The target is a DUF7716 domain-containing protein from Burkholderia, and the sequence shown may be just one domain of it. Its site spans helices, strands and loops, mixing acidic side chains with aromatic and aliphatic ones.

Target sequence: MRGPEDFKNRTFQLAEFIAVVRAKAERRAGYDPAWLYDVYGKDGDAELCPQQTIFIGDTVQVDDEDREIYPERVTELGYVFQYACEHFQDVVDLAYRQKPDASIEEVVRCLNHFDRYDDFLDLGPNGMKSQA

Starting design, a helical minibinder of 79 residues: MSPEIVEMIRRVRIMLRRVEEKLEGRDRERAARVFMKLIRYFRRLQYLVRRADEEDQEVILFELKRLEFRAQRLLERLQ

Every structure and binding effect described here is computed, and none is measured. Each step edits the best design so far, the incumbent, and is compared with it. Edited residues always belong to the binder.

Step 1. What happens on changing Glu4 to Tyr, Arg33 to Glu and Arg70 to Gln, one edit in each helix?

Result: Predicted affinity decreases. Neither the start nor this variant settles into a reliable modelled pose, so contacts cannot explain the loss. The start remains the incumbent.

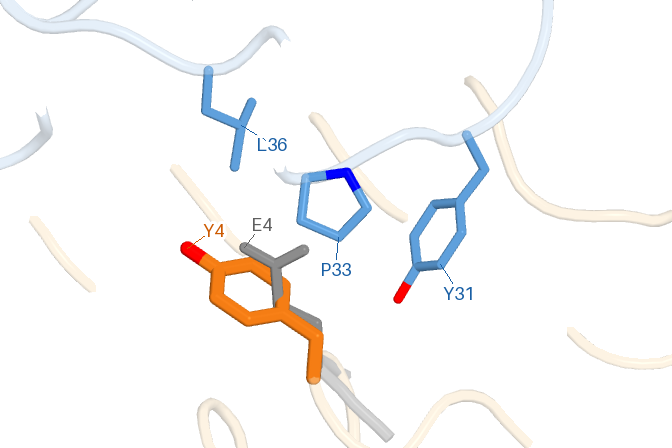
Glu4 to Tyr near target Tyr31, Pro33 and Leu36, with the old binder laid onto the new pose; close-ups show old side chains gray, new ones orange and target residues blue. Here and below, any dashes link polar atoms that lie close in one sampled model; a bond that most other predictions lack is treated as absent in the text.

Step 2. How does Lys37 to Phe, in helix 2, fare?

Result: The edit is predicted to be damaging and is dropped. An aromatic ring replaces a positive charge, but the pose is too uncertain to assign partners to either.

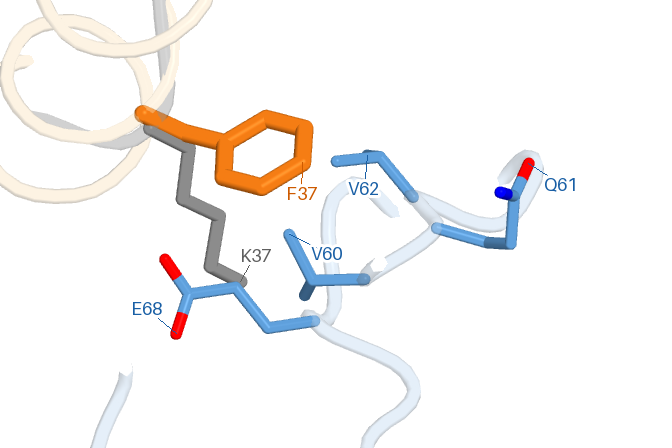
Lys37 to Phe near target Val60, Gln61, Val62 and Glu68, with the old binder laid onto the new pose.

Step 3. What follows from Arg33 to Asp, in helix 2?

Result: The variant is predicted to bind worse. Its placement is unresolved, though reversing a positive charge may suit an acidic site poorly.

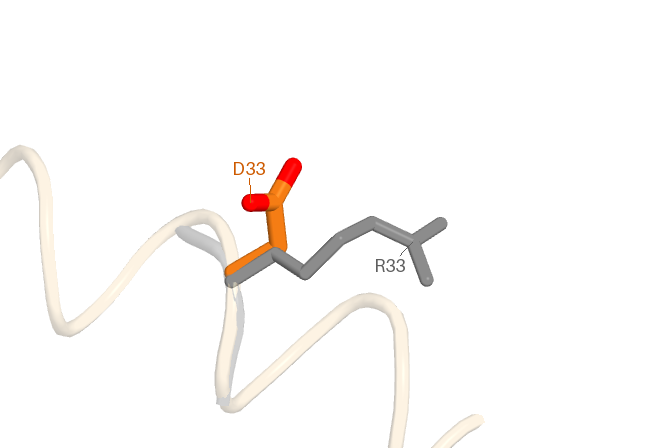
Arg33 to Asp, with the old binder laid onto the new pose and no target residue near enough to draw.

Step 4. What about Arg18 to Glu, in helix 1?

Result: This edit is expected to reduce affinity. Charge repulsion is again plausible, but there is no dependable pose to confirm it.

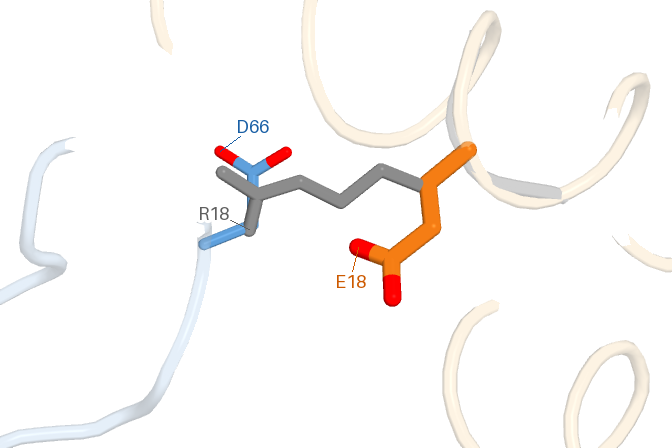
Arg18 to Glu near target Asp66, with the old binder laid onto the new pose.

Step 5. How do Arg10 to Lys, Arg11 to Asp and Arg18 to Gln act together in helix 1?

Result: The combination is predicted to be damaging. The helix loses positive charge, but the docking stays uncertain and no single edit can be blamed.

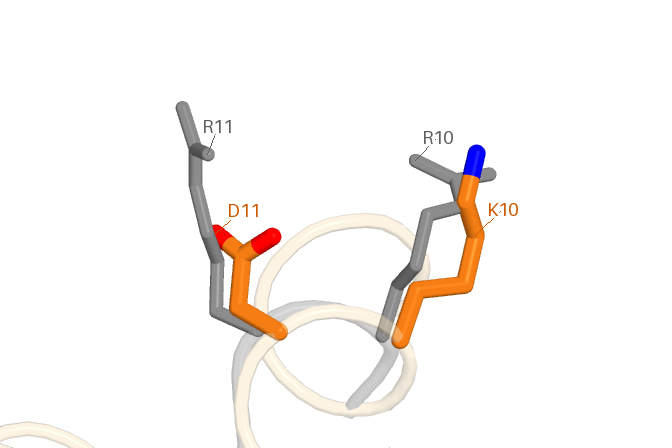
Arg11 to Asp and Arg10 to Lys, with the old binder laid onto the new pose and no target residue within drawing range.

Step 6. What comes of Arg30 to Ile, Arg33 to Gln and Lys37 to Arg, all in helix 2?

Result: Predicted affinity decreases. Here too the net charge becomes less positive, with no trustworthy contacts to interpret.

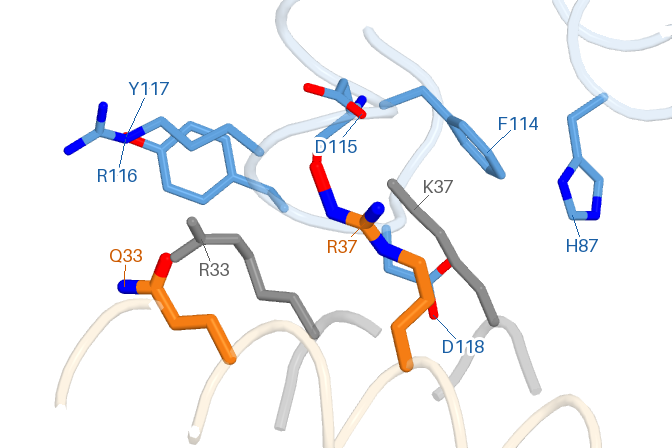
Lys37 to Arg and Arg33 to Gln with target His87, Phe114, Asp115, Arg116, Tyr117 and Asp118.

Step 7. What is the effect of Ile14 to Ala and Arg17 to Gln in helix 1, with Arg30 to Asn in helix 2?

Result: The design is predicted to bind worse, so the start stays. Hydrophobic bulk and charge are both removed, and the ill-defined pose leaves the cause open.

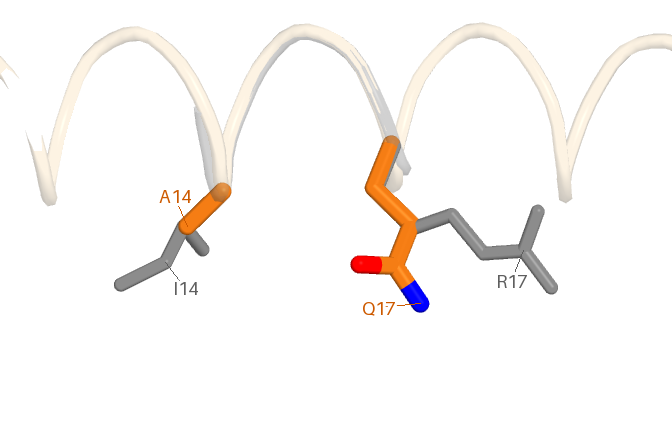
Ile14 to Ala and Arg17 to Gln, with the old binder laid onto the new pose and no target residue close enough to show.

Step 8. How does Met15 to Phe, in helix 1, fare?

Result: Predicted affinity increases greatly, and this design becomes the incumbent. Where there was no reliable pose, Phe15 now rests against Phe81 on a target strand. The edit stands alone, so it earns the credit. A rigid ring meeting another ring probably anchors the helix better than flexible methionine does.

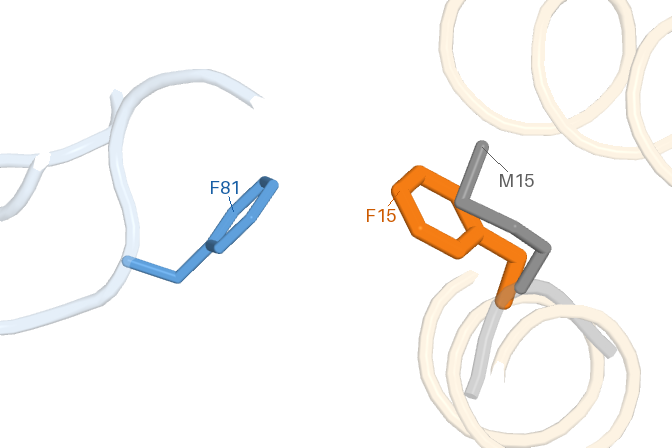
Met15 to Phe with target Phe81.

Step 9. What happens with Ile14 to Leu and Phe15 to Trp in helix 1, plus Arg40 to Glu in helix 2?

Result: The set is predicted to be severely damaging and is discarded. Leu14 keeps target Val60, Val62 and Glu68 as partners, and Trp15 keeps Phe81. Arg40, however, lay against target Phe114 and Asp118, forming a salt bridge and a backbone hydrogen bond with the latter. Glu40 hydrogen-bonds to target His87 but sits near the like charges of Asp90 and Asp118. That reversal is the likeliest cause, though it is not isolated.

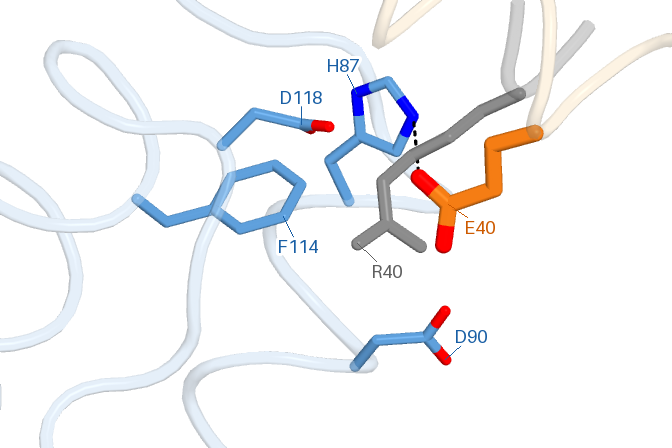
Arg40 to Glu with target His87, Asp90, Phe114 and Asp118.

Step 10. What do Glu7 to His and Lys22 to Arg do in helix 1?

Result: The pair is predicted to be advantageous, and both edits carry forward. Glu7 only grazed target Tyr31 and Thr59, whereas His7 packs against Tyr31 and Leu36. Arg22 retains the salt bridge Lys22 made with target Asp45. The new ring packing may explain the gain, but the edits are not tested separately.

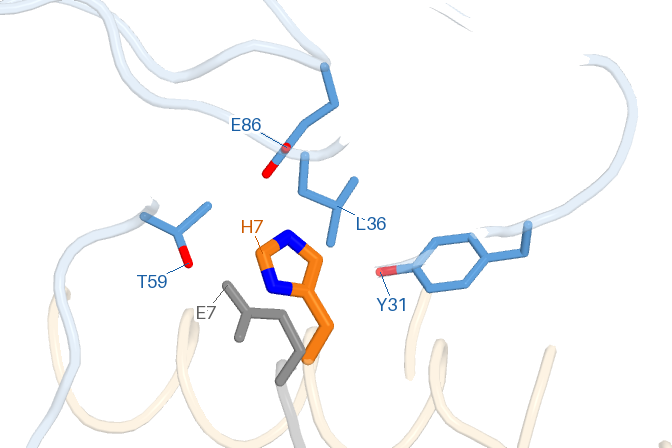
Glu7 to His with target Tyr31, Leu36, Thr59 and Glu86.

Step 11. How do Arg10 to His and Arg17 to Gln in helix 1 fare alongside Arg33 to Lys in helix 2?

Result: The variant is predicted to bind much worse. His10 trades a hydrogen bond and packing with target Gln61 for contact with Val62. Gln17 hardly reaches target Asp66, which Arg17 lay against, while Lys33 still meets target Arg116. Elsewhere, binder Glu29 and Lys37 lose salt bridges to target Arg116 and Asp118, so the harm may be spread across both helices.

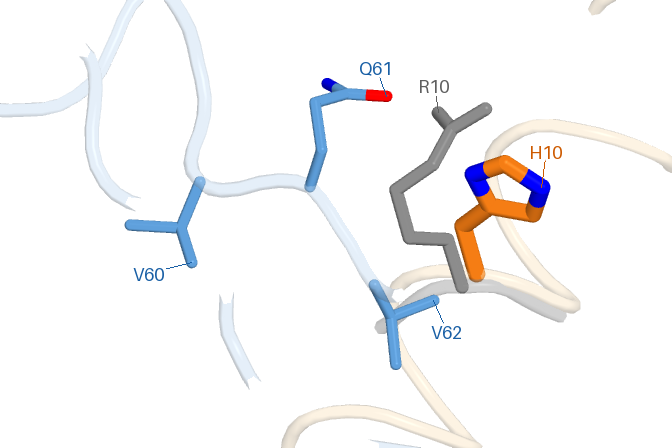
Arg10 to His with target Val60, Gln61 and Val62.

Step 12. What follows from Arg30 to Phe, Met36 to Leu and Tyr41 to Phe, along helix 2?

Result: Predicted affinity decreases sharply. Arg30 held target Asp45 by a salt bridge and a backbone hydrogen bond, whereas Phe30 finds no lasting partner. Leu36 only brushes target Asp118, against which Met36 packed. Phe41 loses the tyrosine's hydrogen bond to target Glu86 and most of its contact with His87. Losing the charge pair at Asp45 is a plausible contributor.

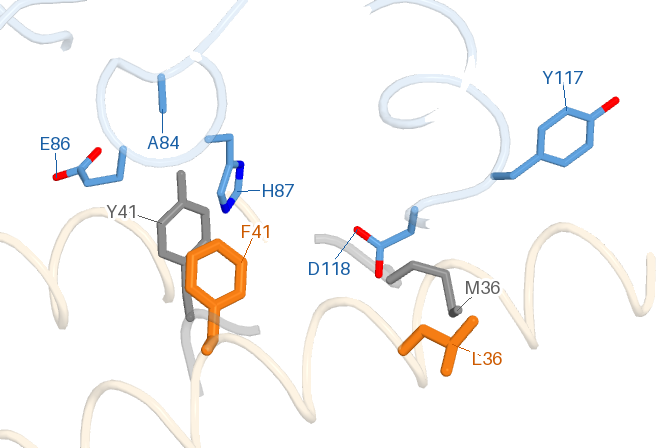
Tyr41 to Phe and Met36 to Leu with target Ala84, Glu86, His87, Tyr117 and Asp118.

Step 13. What about Arg10 to Ile with Ile14 to Phe, in helix 1?

Result: The edits are predicted to be tolerated, with little change, and the incumbent stays. Ile10 touches target Gln61 but cannot hydrogen-bond through its side chain. Phe14 keeps target Val60, Val62 and Glu68 and also reaches Phe81. A gain and a loss may cancel, or both may be small.

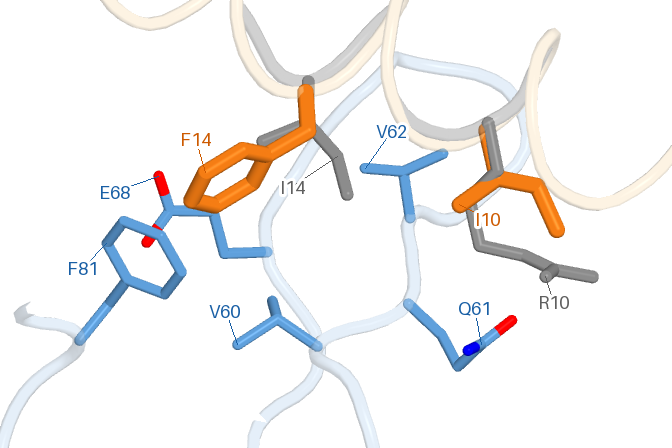
Ile14 to Phe and Arg10 to Ile with target Val60, Gln61, Val62, Glu68 and Phe81.

Step 14. What is the effect of Arg17 to Tyr in helix 1 and Arg70 to Tyr in helix 3?

Result: The pair is expected to reduce affinity substantially. Tyr17 keeps contact with target Asp66 and adds Glu68, but Tyr70 loses the salt bridge that Arg70 made with Asp66. This acidic patch seems to prefer positive charge to extra packing.

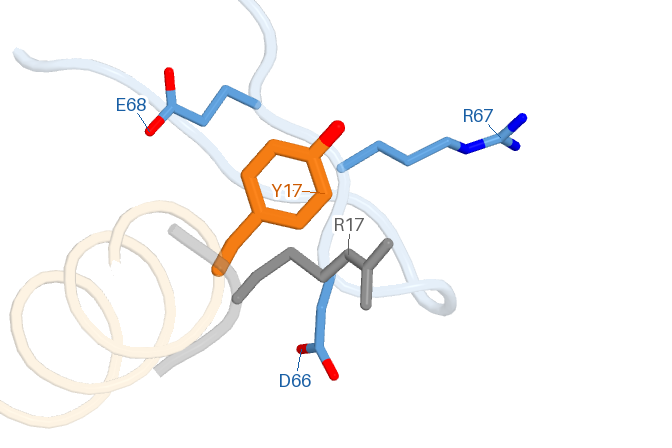
Arg17 to Tyr with target Asp66, Arg67 and Glu68.

Step 15. How do Pro3 to Ala and Ile14 to Phe in helix 1 combine with Met36 to Arg in helix 2?

Result: The set is predicted to be strongly damaging. Ala3 stays against target Tyr31 and adds a backbone hydrogen bond, Phe14 again reaches Phe81, and Arg36 lies against Asp118 as Met36 did. These contacts do not explain the drop. Elsewhere, binder Lys37 loses its salt bridge to target Asp118 and Arg30 its hydrogen bond to the Asp45 backbone, hinting that helix 2 is disturbed.

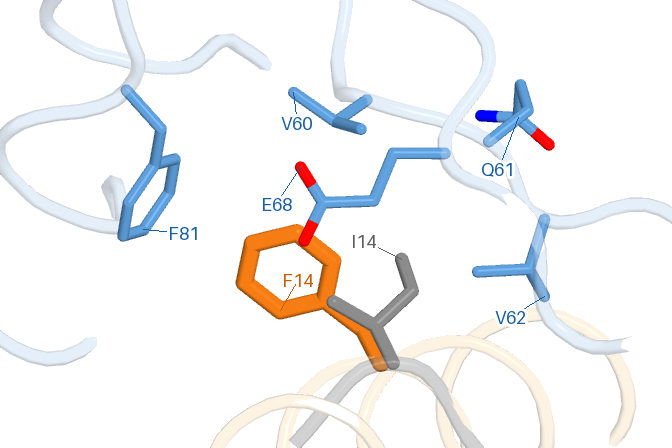
Ile14 to Phe with target Val60, Gln61, Val62, Glu68 and Phe81.

Step 16. What comes of Arg10 to Thr and Glu24 to Asp, in helix 1?

Result: Predicted affinity is about unchanged, and neither edit is kept. Thr10 gives up the hydrogen bond to target Gln61 and only skims that strand. Position 24 has no stable target contact in either form. Together with step 13, this suggests that the Gln61 bond is dispensable.

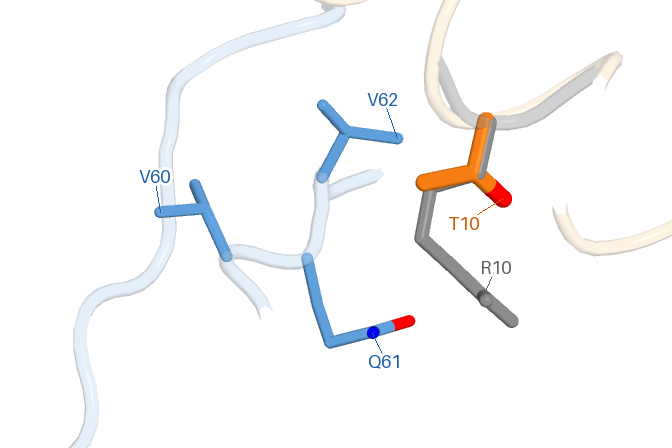
Arg10 to Thr with target Val60, Gln61 and Val62.

Step 17. What happens with Ile14 to Phe and Arg18 to Met in helix 1, plus Tyr41 to Phe in helix 2?

Result: The combination is expected to enhance affinity and becomes the incumbent. Phe14 exchanges target Val62 for Phe81, keeping Val60 and Glu68. Met18 gives up the arginine's salt bridge to Glu68 but stays on Phe81. Phe41 loses the hydrogen bond to target Glu86 yet packs against Ala84, Glu86 and His87, so this edit alone probably does not account for step 12. A more hydrophobic cluster around Phe81 may drive the gain, though no edit is isolated.

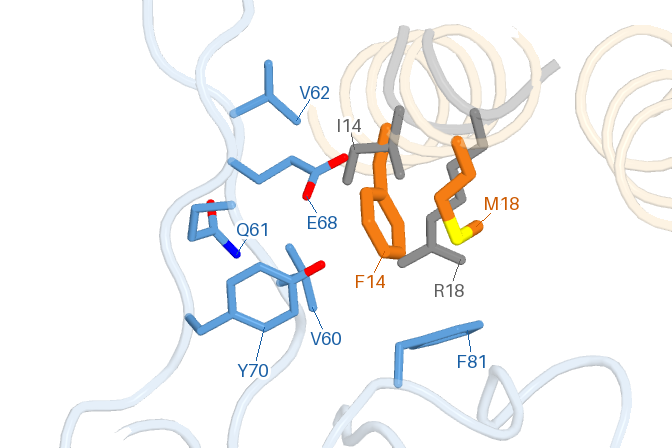
Ile14 to Phe and Arg18 to Met with target Val60, Gln61, Val62, Glu68, Tyr70 and Phe81.

This design is the best overall, with a confidently modelled interface and far better predicted binding than the start. It carries Glu7 to His, Ile14 to Phe, Met15 to Phe, Arg18 to Met, Lys22 to Arg and Tyr41 to Phe.

Final design: MSPEIVHMIRRVRFFLRMVEERLEGRDRERAARVFMKLIRFFRRLQYLVRRADEEDQEVILFELKRLEFRAQRLLERLQ

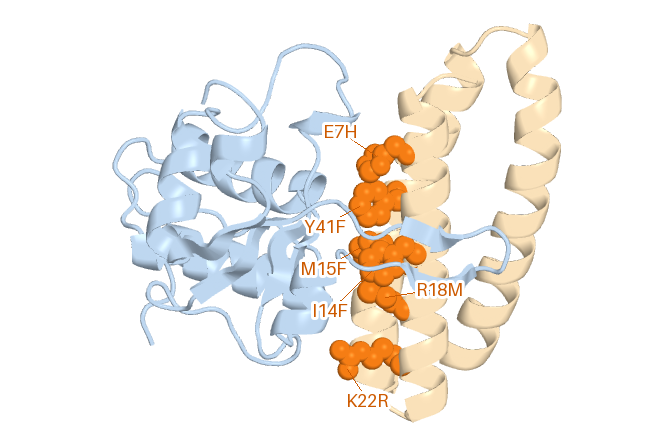
The final complex, with the target pale blue, the binder pale orange and side chains that differ from the start as orange spheres.

For this target, the predictions favor a hydrophobic core flanked by positive charges. Binder Phe15, the best-supported choice, joins Phe14 and Met18 around target Phe81. Rings also suit binder position 7, against target Tyr31 and Leu36, and position 41, against Ala84, Glu86 and His87.

Around that core, the modelled interface pairs binder Arg11 with target Asp38 and Glu86, Arg13 and Arg70 with Asp66, Arg22 and Arg30 with Asp45, and Lys37 and Arg40 with Asp118. Binder position 10 accepts Ile or Thr in the combinations tried. The predictions argue against acidic residues at binder positions 18, 33 and 40, and against aromatic replacements at 30, 37 and 70, although the evidence at 30, 40 and 70 comes only from combined edits.